# Mutating a minibinder against a CoA-binding domain protein

The target is a CoA-binding domain-containing protein from Balneolaceae.

Target sequence, possibly one domain of the protein: MKSELGKLLSNVETVAVIGCSANKYRTSYHIANYLQEQGIRIIPVNPNYDEVLGEECYDSMADIPDDITIDVVDIFRDSEYTADMVREAIDWSEKSGQKPVIWTQLAVSSDKAKSLAEENNYQYVENKCMMVQHDKAVA

Starting minibinder: MSILEELLERAEDYYFRENGKRPKKADEFTLYYIIAPPDEKAGDVLFEILRERGIDLDSKEGKKELIEIFEIAEKKYEEYVREFRRR

Backbone model:
């Protein structure tokens, strides 16, 4: 029987990747590439790039069109910025009428970010590597 | 020296260079270099080590190695968080 995170990941088609780098010497690049190789669409968000891994890259989550489905918001930012990213995800969620899972990579979560997500009734994954969790689930 | 041991050592040295003091909890800084670099300057240590050791991340074997490294990092992060919160 698959874990709770494994069940979640089996239903994910599209992930917004906050802080996604176009530099192949960055963790966020390789995790986003891994997701693509698994058939998951990634929507990169990083104001430094126009395109990442063949996908249009948005400056902020607010810039993502509301008609793009987003199942998970995967955050790769320093923990001091994570609450701001959760706020942006919530604002986009309310605008689009979608309710994505908020996922923080290792060491990204903060108490403020967690409280904000959970108080607004979002599913919040604290400090997990999506690549590792996906790889475990596919076994 | 294992990749993770080398990563920890280099991450502590980088932290010292940037902050003038050693980190109180090396595990937090190591995870910072592995998992969620907040800027381009900090996030390359793992990939420098992989490149120096000749690991080809475009190959099937290199990708498996990367997954294994991150699996270990996730386990160590959870161990350190539990230990840290008990203090």
């Amino acid at each position: 029987m698959k874990s709770e995170l494994g069940k979640l990941l089996s239903n994910v088609e599209t992930v917004a990747v906050i802080g996604c780098s176009a530099n192949k010497y960055r963790t966020s690049y390789h995790i986003a590439n891994y997701l693509q190789e698994q058939g998951i669409r990634i929507i990169p968000v990083n104001p430094n790039y126009d395109e990442v891994l063949g996908e249009e890259c948005y400056d902020s989550m607010a810039d993502i069109p509301d008609d793009i489905t987003i199942d998970v918001v995967d955050i790769f930012r320093d923990s001091e910025y994570t609450a701001d990213m959760v706020r942006e995800a919530i604002d986009w969620s309310e605008k689009s009428g979608q309710k994505p899972v908020i996922w923080t990579q290792l060491a990204v979560s903060s108490d403020k970010a967690k409280s904000l997500a959970e108080e607004n009734n979002y599913q919040y994954v604290e400090n997990k590597c999506m690549m590792v969790q996906h790889d475990k689930a596919v076994a | 020296m294992s990749i993770l041991e080398e990563l920890l050592e280099r991450a502590e040295d980088y932290y010292f260079r940037e902050n003038g003091k050693r980190p109180k909890k090396a595990d937090e800084f190591t995870l910072y270099y592995i998992i969620a670099p907040p800027d381009e300057k900090a996030g390359d240590v793992l990939f420098e080590i992989l490149r120096e050791r000749g690991i080809d991340l475009d190959s099937k074997e290199g990708k498996k190695e990367l997954i294994e490294i991150f699996e270990i990092a996730e386990k160590k992060y959870e161990e350190y968080v539990r230990e840290f919160r008990r203090r």

All structures and binding effects here were predicted from modelled complexes, not measured.

## 1. Gly43→Leu and Phe47→Leu

Together, Gly43→Leu and Phe47→Leu were predicted to weaken binding. In the binder's third helix, Phe47 had rested against target Tyr25, Arg26, Thr27 and His30, while the smaller leucine reached only Tyr25. In the preceding loop, Leu43 met target Thr27, where glycine had just grazed Tyr25. Losing the broad aromatic surface may have hurt, but the two effects could not be separated.

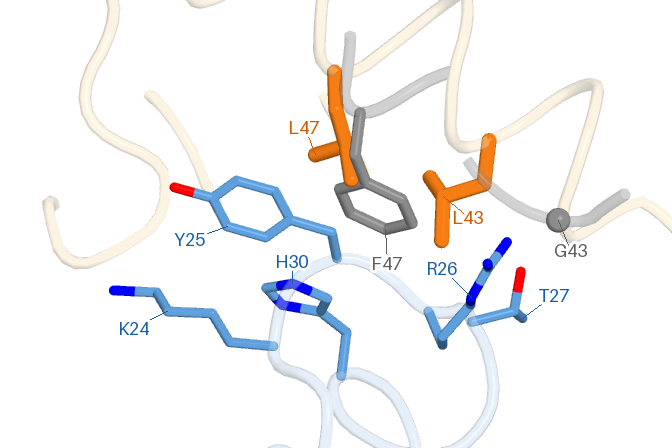
Phe47→Leu and Gly43→Leu near target Tyr25, Arg26, Thr27 and His30, with old side chains in gray, new ones in orange and target residues in blue. Here and below, any dashes link polar atoms that lie close in one sampled model; the text counts only contacts that most of the models share.

## 2. Ile35→Phe

The Ile35→Phe variant was compared with the best design so far, still the starting one, and its predicted binding was about equal. Either side chain leaned from the second helix onto target Leu106, so the larger ring found no new partner. Binder Glu40 also lost its contact with target Arg26. Ile35 stayed.

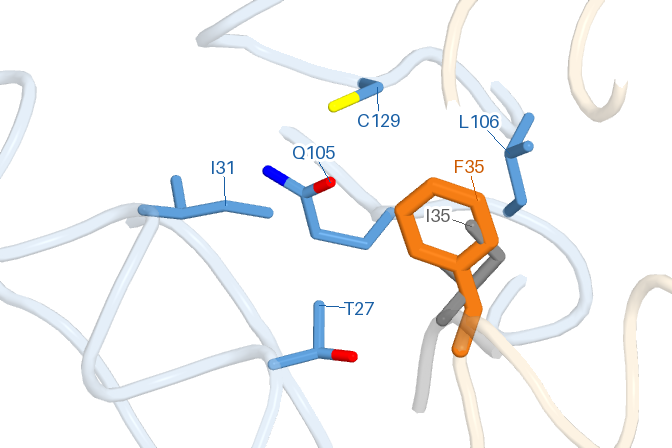
Ile35→Phe beside target Leu106, Gln105 and Ile31.

## 3. Phe47→Gln, Lys63→Glu and Glu74→Lys

Introducing Phe47→Gln, Lys63→Glu and Glu74→Lys lowered predicted binding sharply. The variant could not be placed reliably on the target, so its contacts were unknown.

In the fourth helix, Lys63 had formed a salt bridge with target Glu37. Glu74 had formed another with target Lys136, while hydrogen bonding to Gln133 and the Cys129 backbone. Reversing both charges could have turned attraction into repulsion, and glutamine removed the ring at 47 as well. All three mutations were dropped.

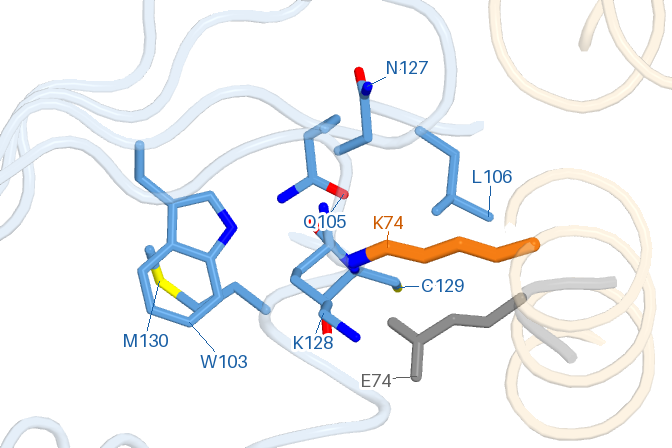
Glu74→Lys near target Leu106, Lys128 and Cys129, with the variant laid onto the earlier design's pose.

## 4. Lys63→Tyr, Glu74→Asp and Tyr77→Ala

When Lys63→Tyr, Glu74→Asp and Tyr77→Ala were introduced, predicted binding declined. Tyr63 gave up the salt bridge to target Glu37 and only brushed His30 and Asn33. Asp74 kept the negative charge and the bond to target Gln133, but the shorter side chain missed Lys136 and the Cys129 backbone. Ala77 lost the tyrosine's contacts with target Leu106, Ala107 and Asn127. Any of these losses along the fourth helix could have contributed.

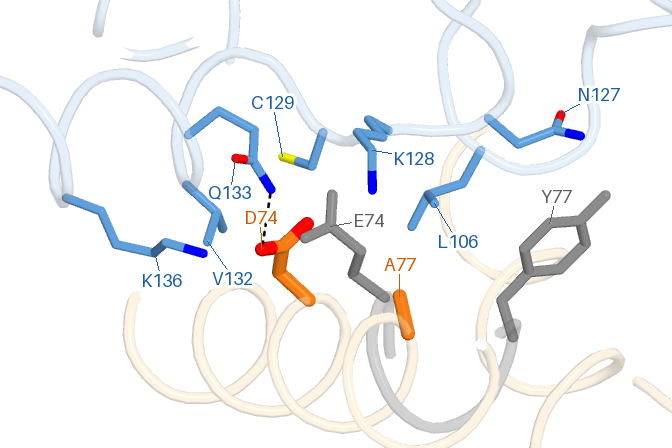
Glu74→Asp and Tyr77→Ala near target Asn127, Cys129, Gln133 and Lys136.

## 5. Ala73→Leu

Relative to the best design so far, Ala73→Leu made a better predicted binder. This fourth-helix position only skimmed target Leu106 before and after, so direct contact did not explain the gain.

Elsewhere, binder Glu40 moved from target Arg26 to Tyr49, binder Arg51 met target Tyr25, and binder Arg85 lost its salt bridge to target Glu126. The bulkier leucine may have adjusted how the binder sat. Leu73 was carried forward.

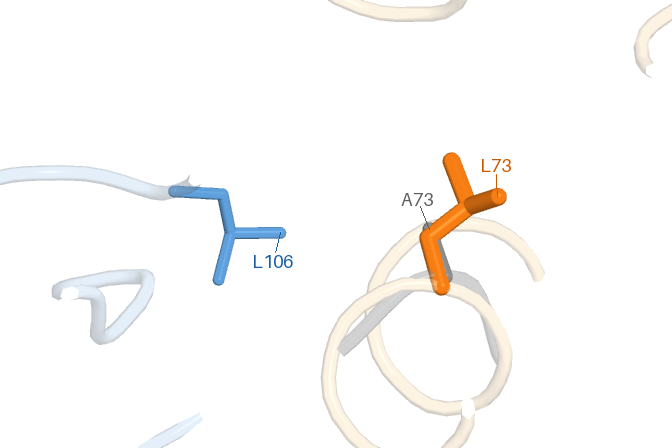
Ala73→Leu beside target Leu106.

## 6. Glu74→Met

The predicted effect of Glu74→Met was to weaken binding. Methionine preserved the glutamate's close fit against target Leu106, Lys128 and Val132, but lost the hydrogen bonds to Gln133 and the Cys129 backbone, along with the Lys136 salt bridge. Binder Glu71 picked up a bridge to that lysine, evidently without making up the difference. This single mutation suggested that the site needed the carboxylate's polar interactions as well as a filled space.

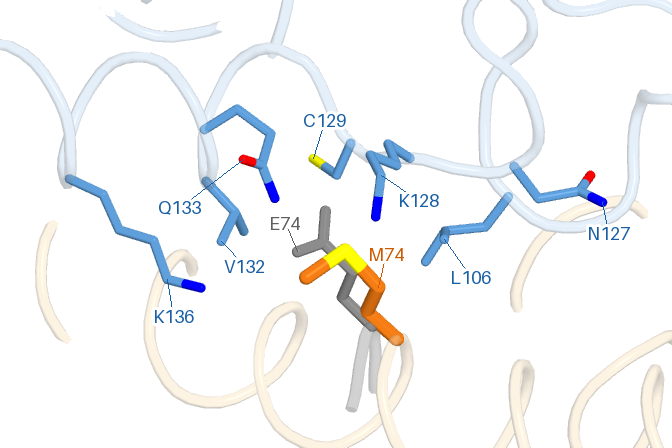
Glu74→Met among target Leu106, Lys128, Cys129, Val132, Gln133 and Lys136.

## 7. Asp44→Phe, Phe47→Leu and Leu66→Phe

Set against the best design so far, the variant with Asp44→Phe, Phe47→Leu and Leu66→Phe was predicted to bind about as well. In the third helix, Phe44 gave up the aspartate's hydrogen bonds to target Tyr25 and Thr27. Leu47 kept target Tyr25, Arg26 and His30 but lost Thr27. In the fourth helix, Phe66 extended the leucine's contacts with target His30 and Met131 to include Thr27 and Ile31. Gains and losses may have cancelled, and the variant was not kept.

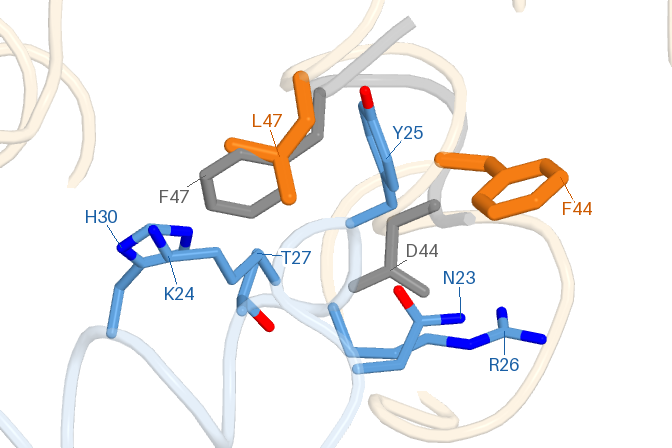
Phe47→Leu and Asp44→Phe beside target Tyr25, Arg26, Thr27 and His30.

## 8. Tyr33→Arg, Asp44→Phe and Leu66→Phe

Introducing Tyr33→Arg, Asp44→Phe and Leu66→Phe raised predicted binding. Tyr33, in the second helix, had made no lasting contact with the target. Arginine, long and positively charged, formed a salt bridge with target Asp78 and a hydrogen bond to the Ala107 backbone. Phe66 added target Thr27 to its neighbours, while Phe44 left the interface.

The previous variant shared both new phenylalanines, so the difference lay in gaining Arg33, retaining Phe47, or both. All three mutations were carried forward.

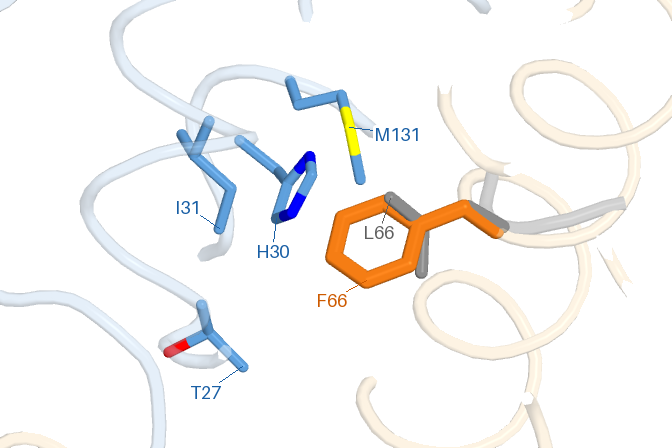
Leu66→Phe against target Thr27, His30, Ile31 and Met131.

## 9. Ala42→Gly and Ile67→Leu

When Ala42→Gly and Ile67→Leu went into the best design so far, predicted binding held steady. Loop position 42 lay at the fringe of target Arg26 with either residue. In the fourth helix, Leu67 stayed against target Met131 and Asp135 and exchanged Tyr34 for Val132, apparently an even trade of hydrophobic neighbours. Neither mutation was kept.

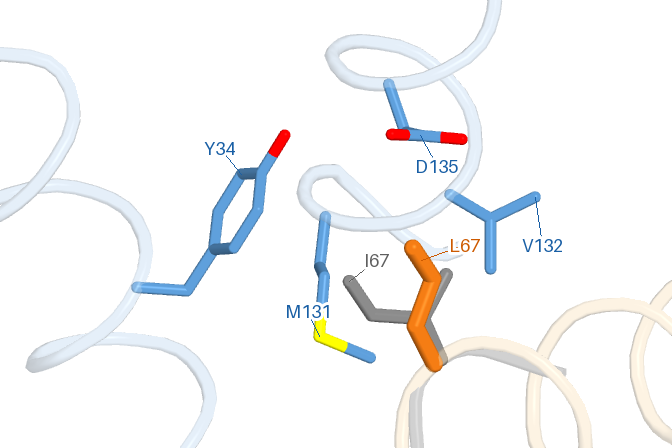
Ile67→Leu near target Tyr34, Met131, Val132 and Asp135.

## 10. Ile67→Leu

On its own, Ile67→Leu gave an equivalent predicted binder. The side chain again shifted from target Tyr34 to Val132, and binder Asp39 came up against target Asp78. Isoleucine and leucine are the same size but branch differently, and this patch seemed to accept either shape. Ile67 remained.

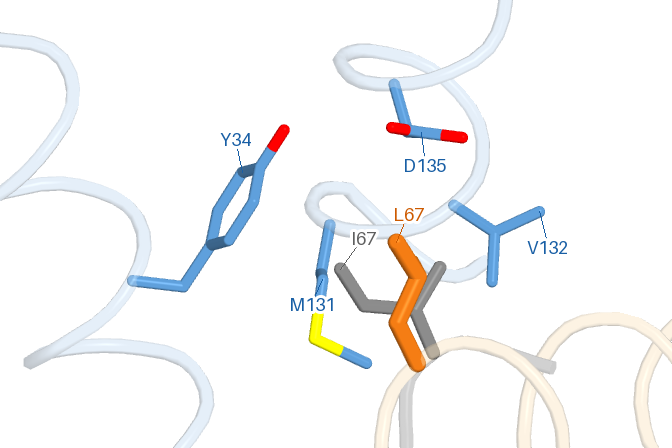
Ile67→Leu between target Tyr34 and Val132, with Met131 and Asp135 nearby.

## 11. Phe29→Asp and Ala36→Phe

The joint effect of Phe29→Asp and Ala36→Phe was to strengthen predicted binding. Phe29, in the second helix, had touched target Ala107, and the aspartate did not engage the target. In the following loop, Ala36 had hardly reached target Thr27, whereas Phe36 settled against Leu106. Binder Arg33 also gained a hydrogen bond to target Ser79.

Covering a hydrophobic leucine with an aromatic ring was a plausible source of the gain, though neither mutation was tried alone. Both were carried forward.

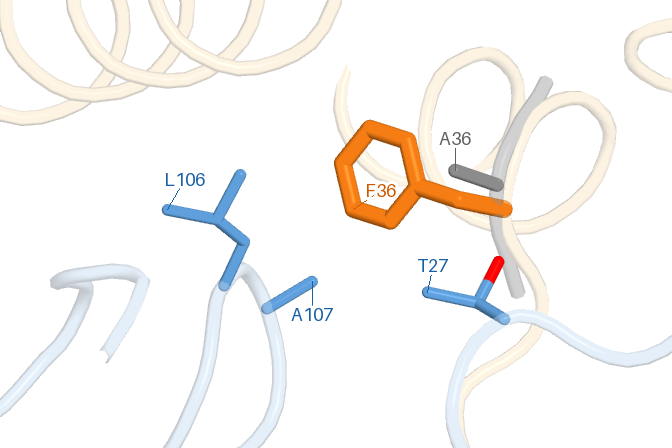
Ala36→Phe near target Thr27, Leu106 and Ala107.

## 12. Pro38→Glu, Asp58→Glu and Val81→Asn

The variant combining Pro38→Glu, Asp58→Glu and Val81→Asn was predicted to bind less well than the best design so far. In its loop, Pro38 had nestled against target Arg77, Asp78 and Val108. Glutamate lay toward Phe76, Gln105 and Leu106 instead. Binder Arg33 lost its hydrogen bonds and Phe36 left target Leu106, hinting that the rigid proline had helped position its neighbours.

In another loop, Glu58 lost the aspartate's salt bridge to target Lys24 despite having the same charge. Asn81 gave up only a faint touch on target Asn127.

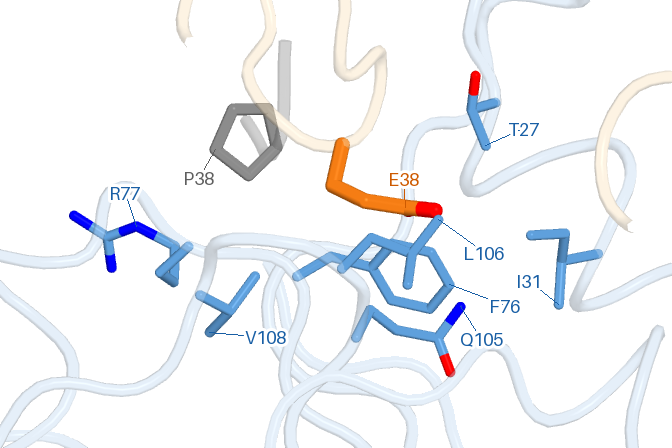
Pro38→Glu near target Phe76, Arg77, Gln105, Leu106 and Val108.

## 13. Lys25→Pro and Phe47→Leu

Introducing Lys25→Pro and Phe47→Leu caused a large drop in predicted binding. Binder position 25 made no lasting target contact either way, and Leu47 kept the phenylalanine's partners, target Tyr25, Arg26 and His30. The direct contacts therefore explained little.

Proline lacks the backbone NH used for helical hydrogen bonding and may have disturbed the second helix. Consistent with that, binder Arg33, Pro38 and Lys41 lost contacts, although Leu47 could have shared the blame.

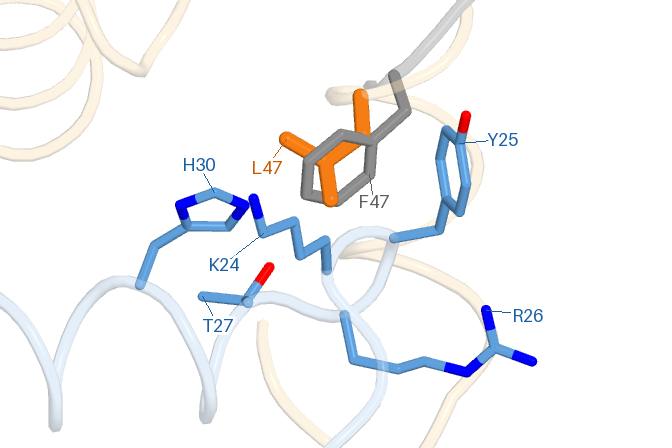
Phe47→Leu beside target Tyr25, Arg26 and His30.

## 14. Tyr77→Trp

When Tyr77→Trp was introduced, predicted binding fell steeply. Tyrosine had lain against target Ala107 and Asn127, and tryptophan held on to neither. Binder Glu78 also lost its close contact with target Lys128, and binder Glu40 its salt bridge to target Arg26. The larger double ring probably fitted the site poorly, so aromatic character alone seemed insufficient.

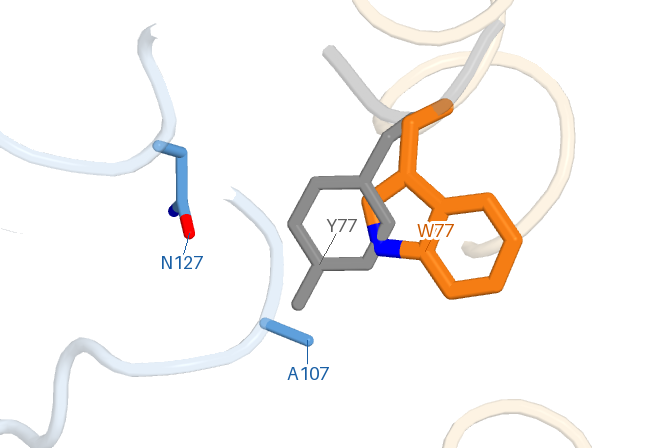
Tyr77→Trp near target Ala107 and Asn127.

## 15. Tyr77→Met and Arg86→Ala

Relative to the best design so far, Tyr77→Met with Arg86→Ala made a poorer predicted binder. Methionine still reached target Ala107 but not Asn127. Near the binder's C-terminus, Ala86 gave up a marginal contact with target Asp111, and binder Glu40 lost its hold on target Ser21 and Arg26. Neither mutation was isolated, but alanine, tryptophan and methionine at 77 had all lost Asn127, suggesting that tyrosine had the right shape for it.

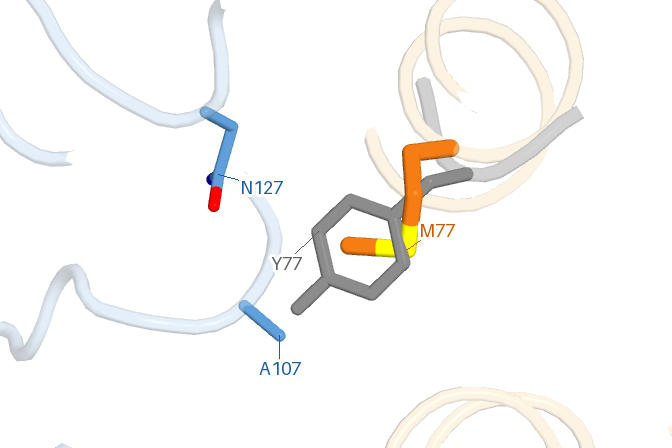
Tyr77→Met beside target Ala107 and Asn127.

## 16. Lys41→Arg, Ala42→Pro and Glu74→Arg

Together, Lys41→Arg, Ala42→Pro and Glu74→Arg were predicted to weaken binding greatly. In the loop, Arg41 kept the backbone hydrogen bond to target Arg26 and added a salt bridge to Asp78, while Pro42 remained peripheral. Arg74 lost the glutamate's bonds to target Cys129 and Gln133 and put a positive charge close to Lys128 and Lys136. That was the likeliest cause, in keeping with the other replacements of Glu74, though the loop mutations may have contributed.

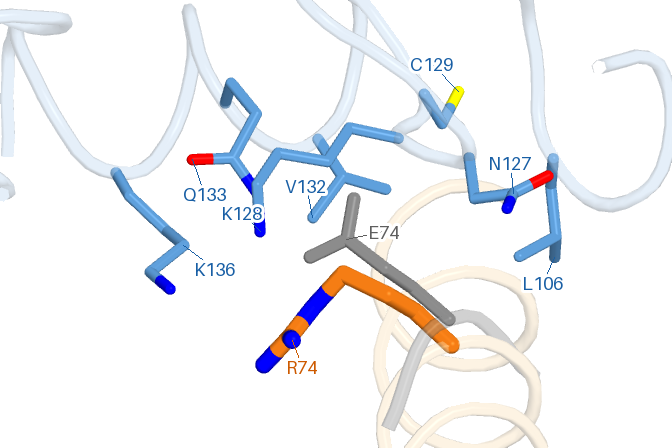
Glu74→Arg near target Lys128, Cys129, Gln133 and Lys136.

## 17. Phe66→Leu

The Phe66→Leu variant, which restored the starting residue, was compared with the best design so far, and its predicted binding was worse. Both side chains met target His30 and Met131, so the partners alone did not explain it, though the ring may have covered them more fully. Farther away, binder Arg33 and Pro38 lost contacts while Asp39 gained some. This reversal supported keeping Phe66 in its own right.

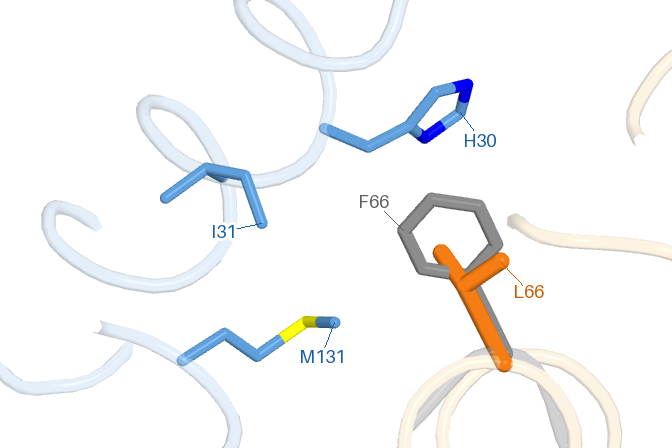
Phe66→Leu against target His30, Ile31 and Met131.

## The best design and what the target wants

Variant 11 was the best overall, carrying Phe29→Asp, Tyr33→Arg, Ala36→Phe, Asp44→Phe, Leu66→Phe and Ala73→Leu. Its predicted binding was far better than the starting design's, and its interface was modelled with confidence.

Final sequence: MSILEELLERAEDYYFRENGKRPKKADEDTLYRIIFPPDEKAGFVLFEILRERGIDLDSKEGKKEFIEIFEILEKKYEEYVREFRRR

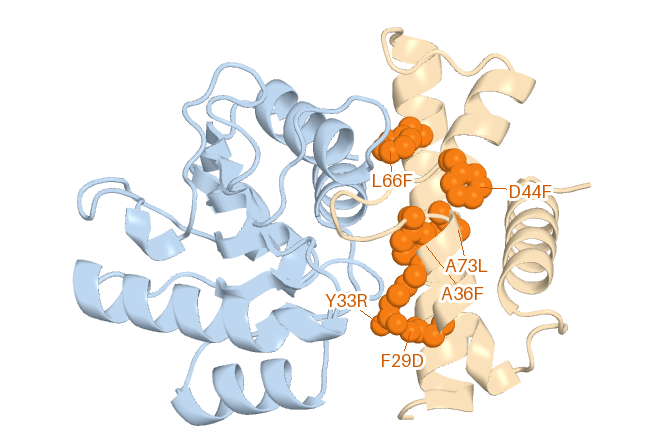
The final complex, with the target in pale blue, the binder in pale orange and side chains that differ from the start as orange spheres.

The predictions favored a fourth helix that combined hydrophobic and polar contacts. The clearest preferences were glutamate at 74, bonding to target Gln133 and the Cys129 backbone near Lys128 and Lys136; tyrosine at 77, against target Ala107 and Asn127; and phenylalanine at 66, over target His30 and Met131. Leucine beat alanine at 73 for less obvious reasons, while 67 accepted isoleucine or leucine. Binder Phe70, against target Thr27 and Met131, was never varied.

Other preferences rested on grouped mutations and were less certain. The favored design had Arg33 reaching target Ser79 and Ala107, Phe36 on target Leu106, Pro38 by target Arg77 and Val108, and Phe47 across target Tyr25, Arg26 and His30. Binder Asp58 and Lys63 supplied opposite charges for target Lys24 and Glu37. Binder Glu40 and Glu78, also never varied, did the same for target Arg26 and Lys128.

The predictions argued against removing the carboxylate at 74, above all for a positive charge, and against tryptophan at 77. More tentatively, they discouraged shortening Glu74, shrinking Tyr77, reversing the charge at 63, replacing Pro38 or putting proline into the second helix.